The target was an excisionase-family DNA-binding domain from Faecalibacterium.

Target sequence: MIIHEEPSPNSVSSPVSTAKDSRCYTVEDLMEMLLLSRPTVYRLLKQNEFRWFKVSGAYRISKASFEAWLNDGTVERNPAV

Starting nanobody, numbered sequentially along the chain: QVQLVETGGGSVQAGDSLTLSCAASERIDRIAIVGWYRQVPGKEREPVAALIIARGLTNYADSVEGRFTISRDNAKNTMYLRMSSLKPEDTAVYYCAAIYRDPFGEYLIYWGQGTQVTVSS

In silico complex, binder last:
């Protein structure tokens, strides 16, 4: 996804880059998508309106859960294209 | 490719109001999130306001809470930032941004080119 700054950053990819979890966003992804500061994203996460978890101290946000929340909790609020 | 064009910037006095506009080249009813960032030269770009369209949920930076209002007009395909009680600290280049859901369900972020706002004391 473009919001992840996408997978194209292959030029900086090194063997030590962790594989991107295509089913999760990071806090920085949410900062870009929601146009919010980092503290505000943490405040939003604390409301627990969509699923997230921590792995080794890093937040991982379920894309499916977050996108459902973004669309007002429904899978479809207008016809699919 | 979605294009965003900011207008409405300019020079005003402290205490004045100013409304920024952001016209989108695609239908605004596919926008998931609209927002505004600002940047002072030499500093990092900071978020100012955001609107999650489907939820009607707005968020503002603490420094502008109560003074700025984000909104949209679907008929004109345009998003707005109404700025009141402007302070010299609000001087910056303001960028609009939009996150679109394309026809394939992918979420894409687009940025405008920026418009200068200068507030003199």
């Amino acid at each position: 996804m473009i919001i992840h700054e996408e997978p194209s950053p292959n030029s900086v990819s090194s063997p030590v880059s962790t594989a991107k979890d295509s089913r999760c966003y990071t806090v920085e992804d949410l900062m870009e998508m929601l146009l919010l500061s980092r503290p505000t994203v943490y405040r939003l996460l604390k409301q627990n309106e969509f699923r997230w978890f921590k792995v080794s101290g890093a937040y991982r946000i379920s894309k499916a859960s977050f996108e459902a929340w973004l669309n007002d909790g429904t899978v479809e609020r207008n016809p699919a294209v | 490719q979605v294009q965003l064009v900011e207008t409405g910037g300019g020079s005003v006095q402290a205490g004045d109001s100013l409304t920024l506009s952001c016209a989108a080249s695609e239908r605004i009813d596919r926008i998931a999130i609209v927002g505004w960032y600002r940047q002072v030269p030499g500093k990092e770009r900071e978020p100012v306001a955001a609107l999650i369209i489907a939820r009607g949920l707005t968020n503002y930076a603490d420094s502008v809470e109560g003074r700025f209002t984000i909104s949209r007009d679907n008929a004109k395909n345009t998003m707005y930032l109404r700025m009141s009680s402007l302070k010299p600290e609000d001087t910056a280049v303001y960028y609009c941004a939009a996150i679109y859901r394309d026809p394939f369900g992918e979420y894409l972020i687009y940025w405008g080119q920026g418009t200068q706002v200068t507030v003199s004391s």

All structures were computer models, and the effects on binding were predicted from them rather than measured.

The first variant carried Tyr107Val in CDR3 and was predicted to be damaging. The tyrosine had rested against the target's Glu67 and Leu70 and formed a hydrogen bond with its Asn71. With valine, no reliable binding pose emerged. Valine is hydrophobic but short and has no hydroxyl, so it probably could not cover the same stretch of helix. The starting design remained the parent, the best design so far and the basis for the next swap.

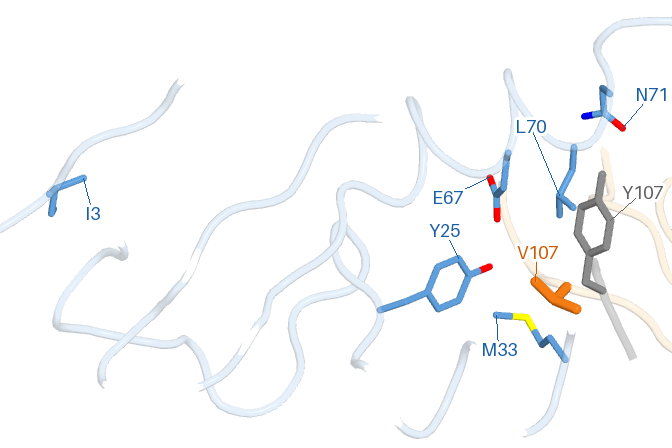
Tyr107Val with target Glu67, Leu70 and Asn71; in close-ups the old side chain is gray, the new one orange and the target's residues blue. Here and below, any dashes link polar atoms that lie close in one sampled model; the text counts only contacts that most of the models share.

Ile99Asn, also in CDR3, was predicted to be advantageous. Isoleucine had simply packed against target Met33, whereas asparagine kept that contact and added a hydrogen bond to the methionine's backbone. The pose shifted too, bringing binder Ile33 onto target Leu35 and taking binder Pro47 off it. A small amide can satisfy an exposed backbone group near the end of a helix, which a hydrocarbon cannot, and this may explain the gain. The variant became the parent.

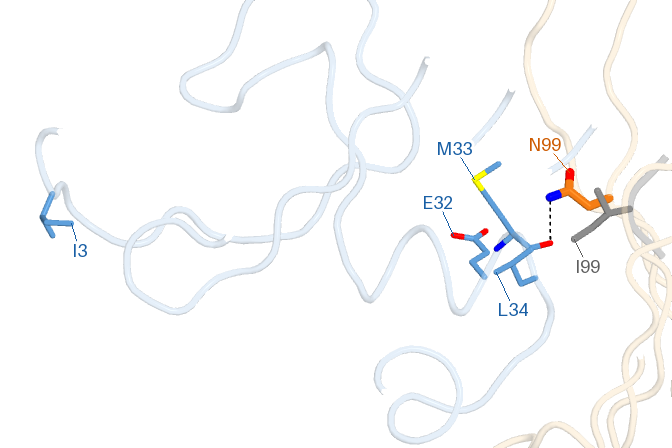
Ile99Asn with target Glu32, Met33 and Leu34.

Further along CDR3, Arg101Leu was predicted to be severely damaging. The arginine had only grazed target Asn71, yet the leucine variant had no dependable pose. So slight a contact did not explain the loss, though the arginine may have mattered for the loop's shape or charge. Arg101 was kept.

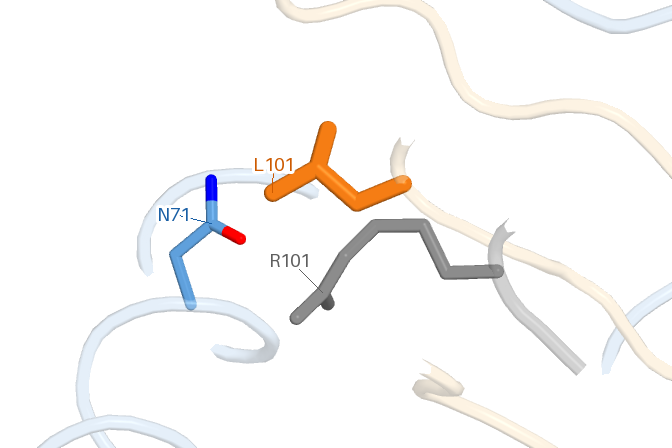
Arg101Leu with target Asn71.

The prediction for Arg27Phe in CDR1 was likewise severely damaging. Arg27 had made no consistent contact with the target, but with phenylalanine in its place the complex could not be modelled with confidence. The contacts offered no reason for this, and the parent was unchanged.

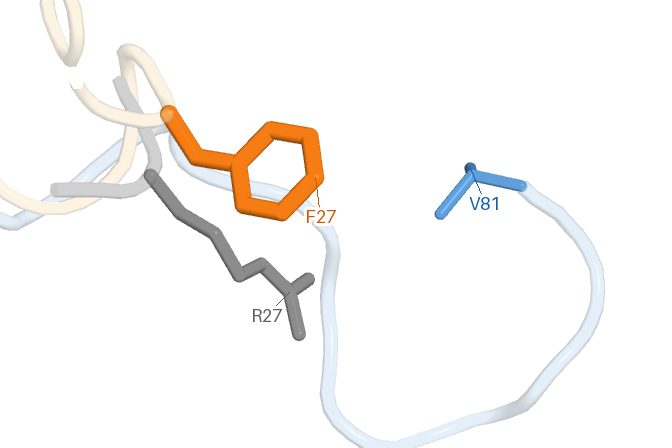
Arg27Phe with target Val81.

In CDR2, Arg55Gln was predicted to be damaging. The arginine had formed a salt bridge with target Glu49, donated hydrogen bonds to the backbone of Trp69 and Asp72, and lain against Trp69. Glutamine preserved the packing and the backbone bond at Trp69 but lost the links to Glu49 and Asp72. A shorter, neutral side chain seemed a poorer match for this acidic patch, and arginine stayed.

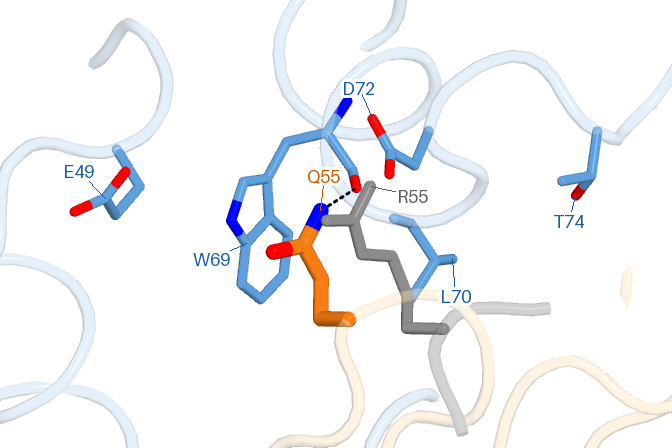
Arg55Gln with target Glu49, Trp69 and Asp72.

Ile33Pro, in CDR1, gave a variant in which the swap was predicted to be highly damaging. The binder's isoleucine had sat against target Leu34, Leu35 and Leu70, in the middle of a hydrophobic surface. No convincing pose was found with proline, which removes a backbone NH and restricts the chain. It may have distorted the strand leading out of CDR1 as well as giving up leucine contacts. The swap was dropped.

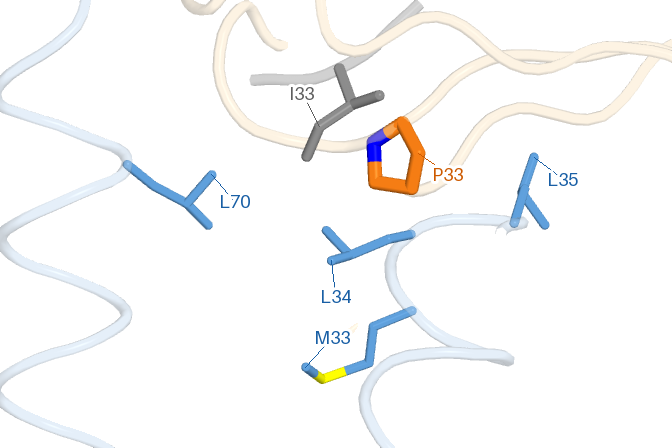
Ile33Pro with target Leu34, Leu35 and Leu70.

The next swap, Tyr107Lys, was predicted to be severely damaging. In this parent the tyrosine lay across target Met33, Glu67 and Leu70 and was hydrogen-bonded to Asn71. Lysine might in principle have paired with the glutamate, but the variant found no clear placement. A flexible, charged chain was probably a poor substitute for a flat ring against methionine and leucine, and Tyr107 was retained.

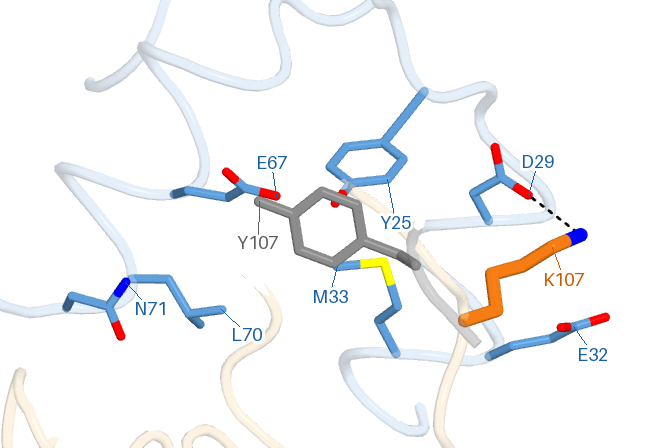
Tyr107Lys with target Met33, Glu67, Leu70 and Asn71.

At the base of CDR3, Ala97Met was predicted to be very damaging. Alanine's methyl group had touched target Leu35, and the methionine variant yielded no trustworthy pose. Although methionine suits leucine chemically, there may have been too little room for it where Leu35 met the nanobody. Ala97 stayed.

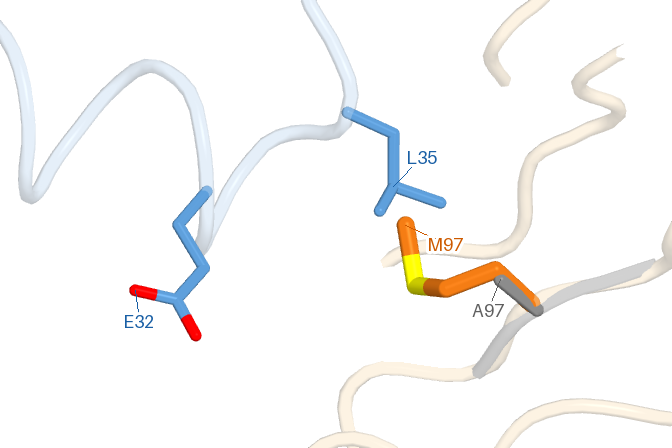
Ala97Met, laid onto the parent's pose, with target Glu32 and Leu35.

Glu106Tyr in CDR3 was predicted to be damaging. Neither the glutamate nor the tyrosine made a lasting contact with the target, so the added ring gained no partner. The contacts left the decline unexplained, and the swap was not carried forward.

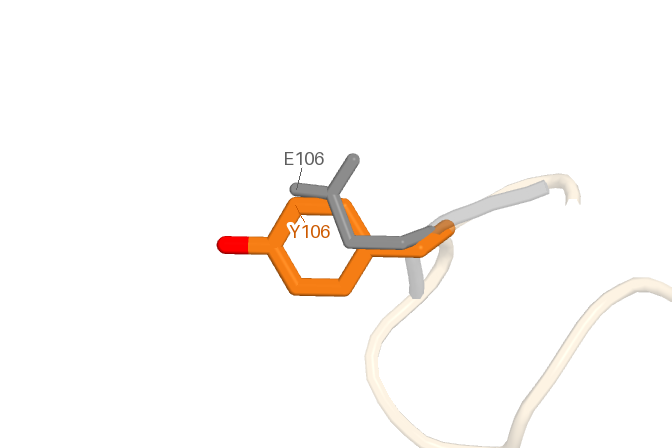
Glu106Tyr, with the parent laid onto the new pose and no target residue close enough to be drawn.

Back in CDR2, the prediction for Arg55Lys was severely damaging. Lysine kept the positive charge, but no reliable pose remained to replace the one in which arginine bridged target Glu49 and the backbone of Trp69 and Asp72. Together with the glutamine result, this suggested that the site needed arginine's guanidinium group, which is charged, donates hydrogen bonds in several directions and can lie flat against a tryptophan. Arg55 was kept.

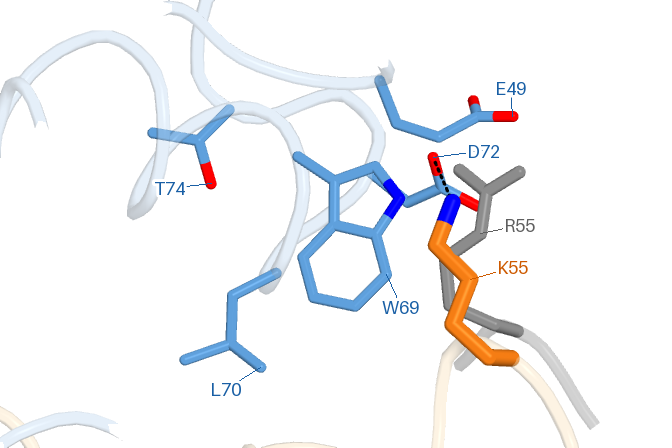
Arg55Lys with target Glu49, Trp69 and Asp72.

Ala50Val, at the start of CDR2, was predicted to be strongly damaging. The alanine had packed against target Leu35, while the valine variant could not be placed with confidence. Valine branches right next to the backbone, and rigid bulk at that depth may have crowded Leu35 or neighboring binder residues. The parent stood.

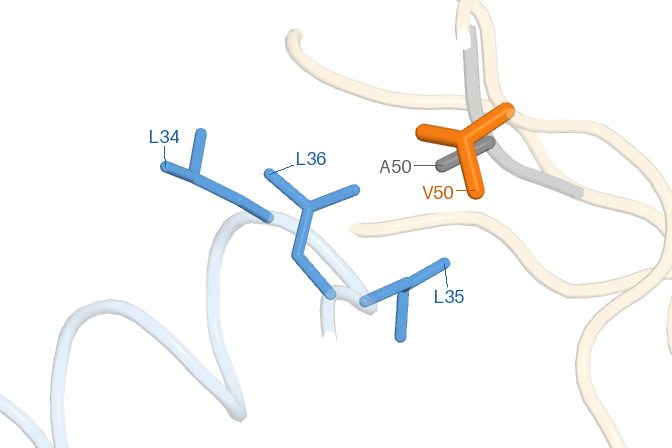
Ala50Val with target Leu34, Leu35 and Leu36.

Another variant, Tyr107Glu, was predicted to be severely damaging. It removed the ring that had covered target Met33, Glu67 and Leu70, along with the hydroxyl available to Asn71, and gave no credible pose. A carboxylate would be expected to suit the hydrophobic residues poorly and to be repelled by Glu67. The tyrosine remained.

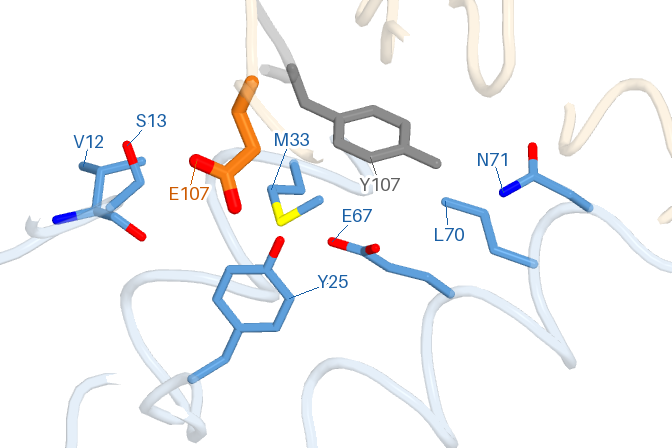
Tyr107Glu, laid onto the parent's pose, with target Met33, Glu67, Leu70 and Asn71.

Ala50Met in CDR2 was predicted to be advantageous. Where alanine had reached only target Leu35, methionine extended across Leu34, Leu35 and Leu36. The contrast with valine suggested that shape mattered more than volume here. Methionine is slim near the backbone and flexible further out, so it could plausibly thread between the leucines and bury more of their surface. This variant, carrying both Asn99 and Met50, became the parent.

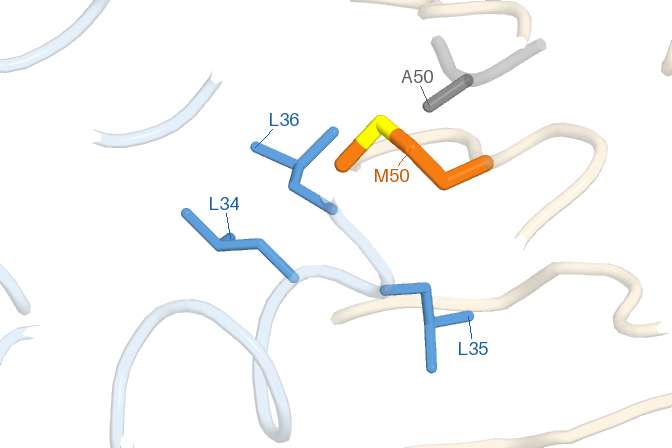
Ala50Met with target Leu34, Leu35 and Leu36.

In CDR1, Val34Trp was predicted to be highly damaging. The binder's valine had made only marginal contact with target Leu35, and no dependable pose was obtained with tryptophan. This position usually points into a nanobody's core, so the large ring may have disturbed the fold beneath the binding surface. Val34 was kept.

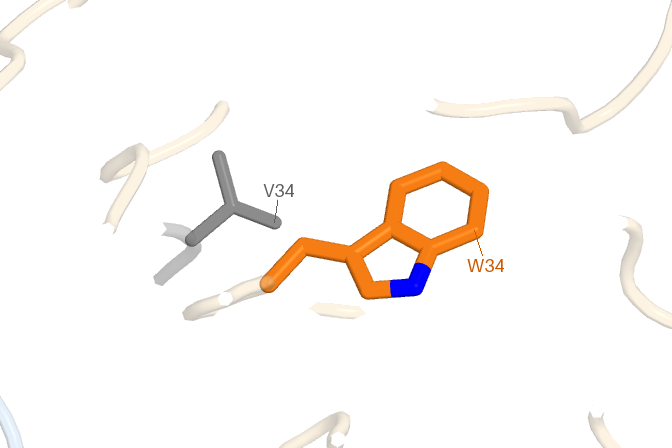
Val34Trp, with no target residue close enough to be drawn.

For Tyr107Ser, the prediction was severely damaging. The tyrosine in this parent still packed against target Met33, Glu67 and Leu70, although its hydrogen bond to Asn71 was absent. The serine variant had no well-defined pose. Serine offers a hydroxyl without the ring or the reach, so this result, like those for valine, lysine and glutamate, pointed to aromatic packing as the tyrosine's likely contribution. The swap was discarded.

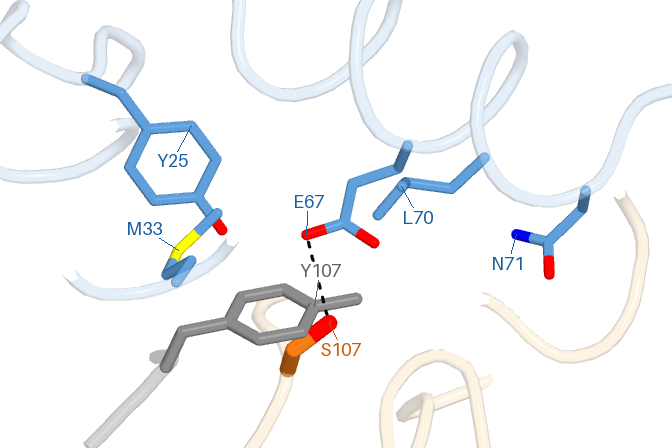
Tyr107Ser with target Met33, Glu67 and Leu70.

Ala54Ser in CDR2 was predicted to be severely damaging. Serine kept alanine's contact with target Asn71 and added a hydrogen bond to the backbone of Leu70. Elsewhere, binder Ala32 came onto target Leu70, while binder Pro47 lost target Leu36. These changes did not readily account for so large a decline, although burying a hydroxyl can cost more than its new bond returns. Alanine stayed.

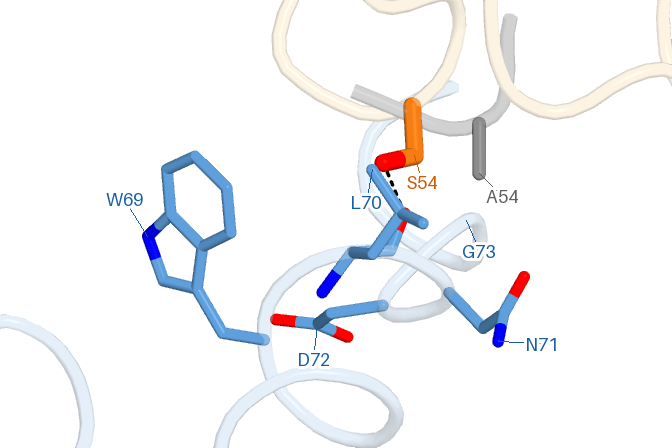
Ala54Ser with target Leu70 and Asn71.

The CDR1 swap Ile33Leu was predicted to be very damaging. Isoleucine had fitted against target Leu34, Leu35 and Leu70, but its isomer produced no reliable pose. The two have the same size and similar hydrophobicity, so the likely cause was geometry: leucine branches one carbon further from the backbone, which moves its bulk outward and suits a strand less well. The parent was unchanged.

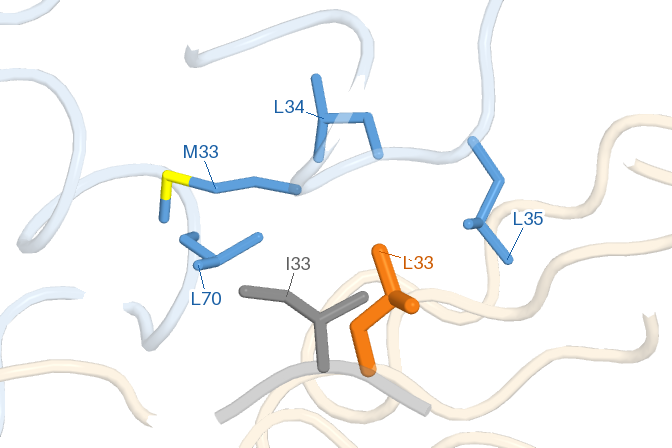
Ile33Leu with target Leu34, Leu35 and Leu70.

Ile52Val, in CDR2, was predicted to be strongly damaging. Isoleucine had packed against target Leu34, Trp69 and Leu70, whereas valine lost Trp69 and only brushed the leucines. The pose moved, with binder Ile33 gaining target Met33 and binder Leu57 gaining Trp69, while binder Pro47 and Ala97 came away from target Leu36 and Leu35, respectively. Isoleucine's extra carbon apparently filled this hydrophobic hollow and helped seat the rest of the interface. Ile52 was retained.

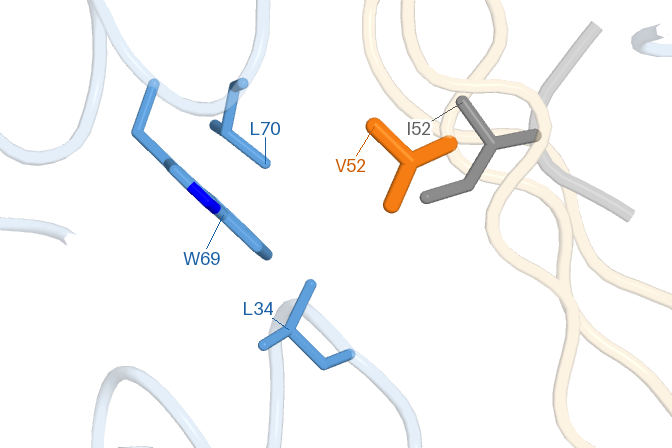
Ile52Val with target Leu34, Trp69 and Leu70.

Ile33Val, in CDR1, was predicted to be advantageous. Valine held on to target Leu34 and Leu35 and gave up Leu70, which the neighboring binder Ala32 picked up. Unlike proline or leucine, valine keeps isoleucine's branch next to the backbone, and its smaller size may have let CDR1 settle closer to the target. The swap was kept.

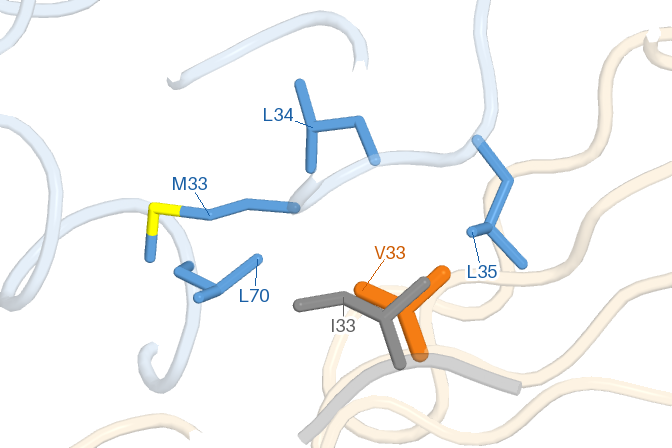
Ile33Val with target Leu34, Leu35 and Leu70.

The best design overall combined Ile99Asn, Ala50Met and Ile33Val. It was predicted to bind far better than the starting nanobody, and its interface was modelled with confidence.

Final sequence: QVQLVETGGGSVQAGDSLTLSCAASERIDRIAVVGWYRQVPGKEREPVAMLIIARGLTNYADSVEGRFTISRDNAKNTMYLRMSSLKPEDTAVYYCAANYRDPFGEYLIYWGQGTQVTVSS

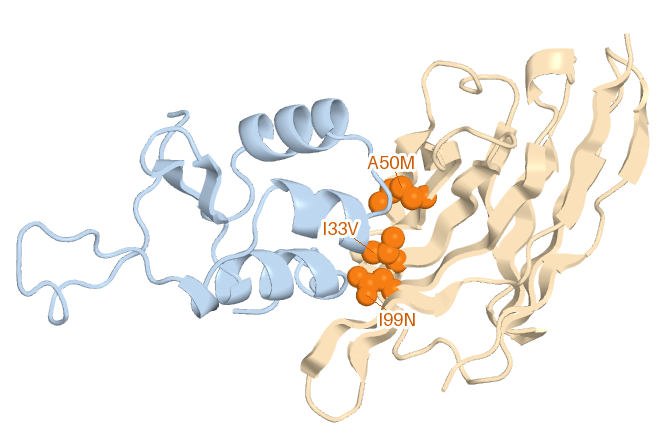
The whole final complex, with the target pale blue, the binder pale orange and the side chains that differ from the start as orange spheres.

Overall, the predictions favored a closely fitted hydrophobic cover for target Leu34, Leu35, Leu36, Trp69 and Leu70. On the binder, that meant a small beta-branched valine at 33, a long, flexible methionine at 50, the full length of isoleucine at 52, and alanine at 97. Binder Ala32, Tyr37, Pro47 and Asn59 completed this surface, though they were never varied.

Around that center, the favored residues were arginine at 55, for target Glu49 and the backbone of Trp69 and Asp72; asparagine at 99, for the backbone of target Met33; and tyrosine at 107, spanning target Met33, Glu67 and Leu70 and reaching Asn71. Alanine was preferred to serine at 54, beside target Asn71.

The predictions argued against small or charged replacements for binder Tyr107, glutamine or lysine at 55, proline or leucine at 33, valine at 50 or 52, and added bulk at 34 or 97. They also disfavored hydrophobic or aromatic replacements for binder Arg27, Arg101 and Glu106, even though those residues had little or no contact with the target.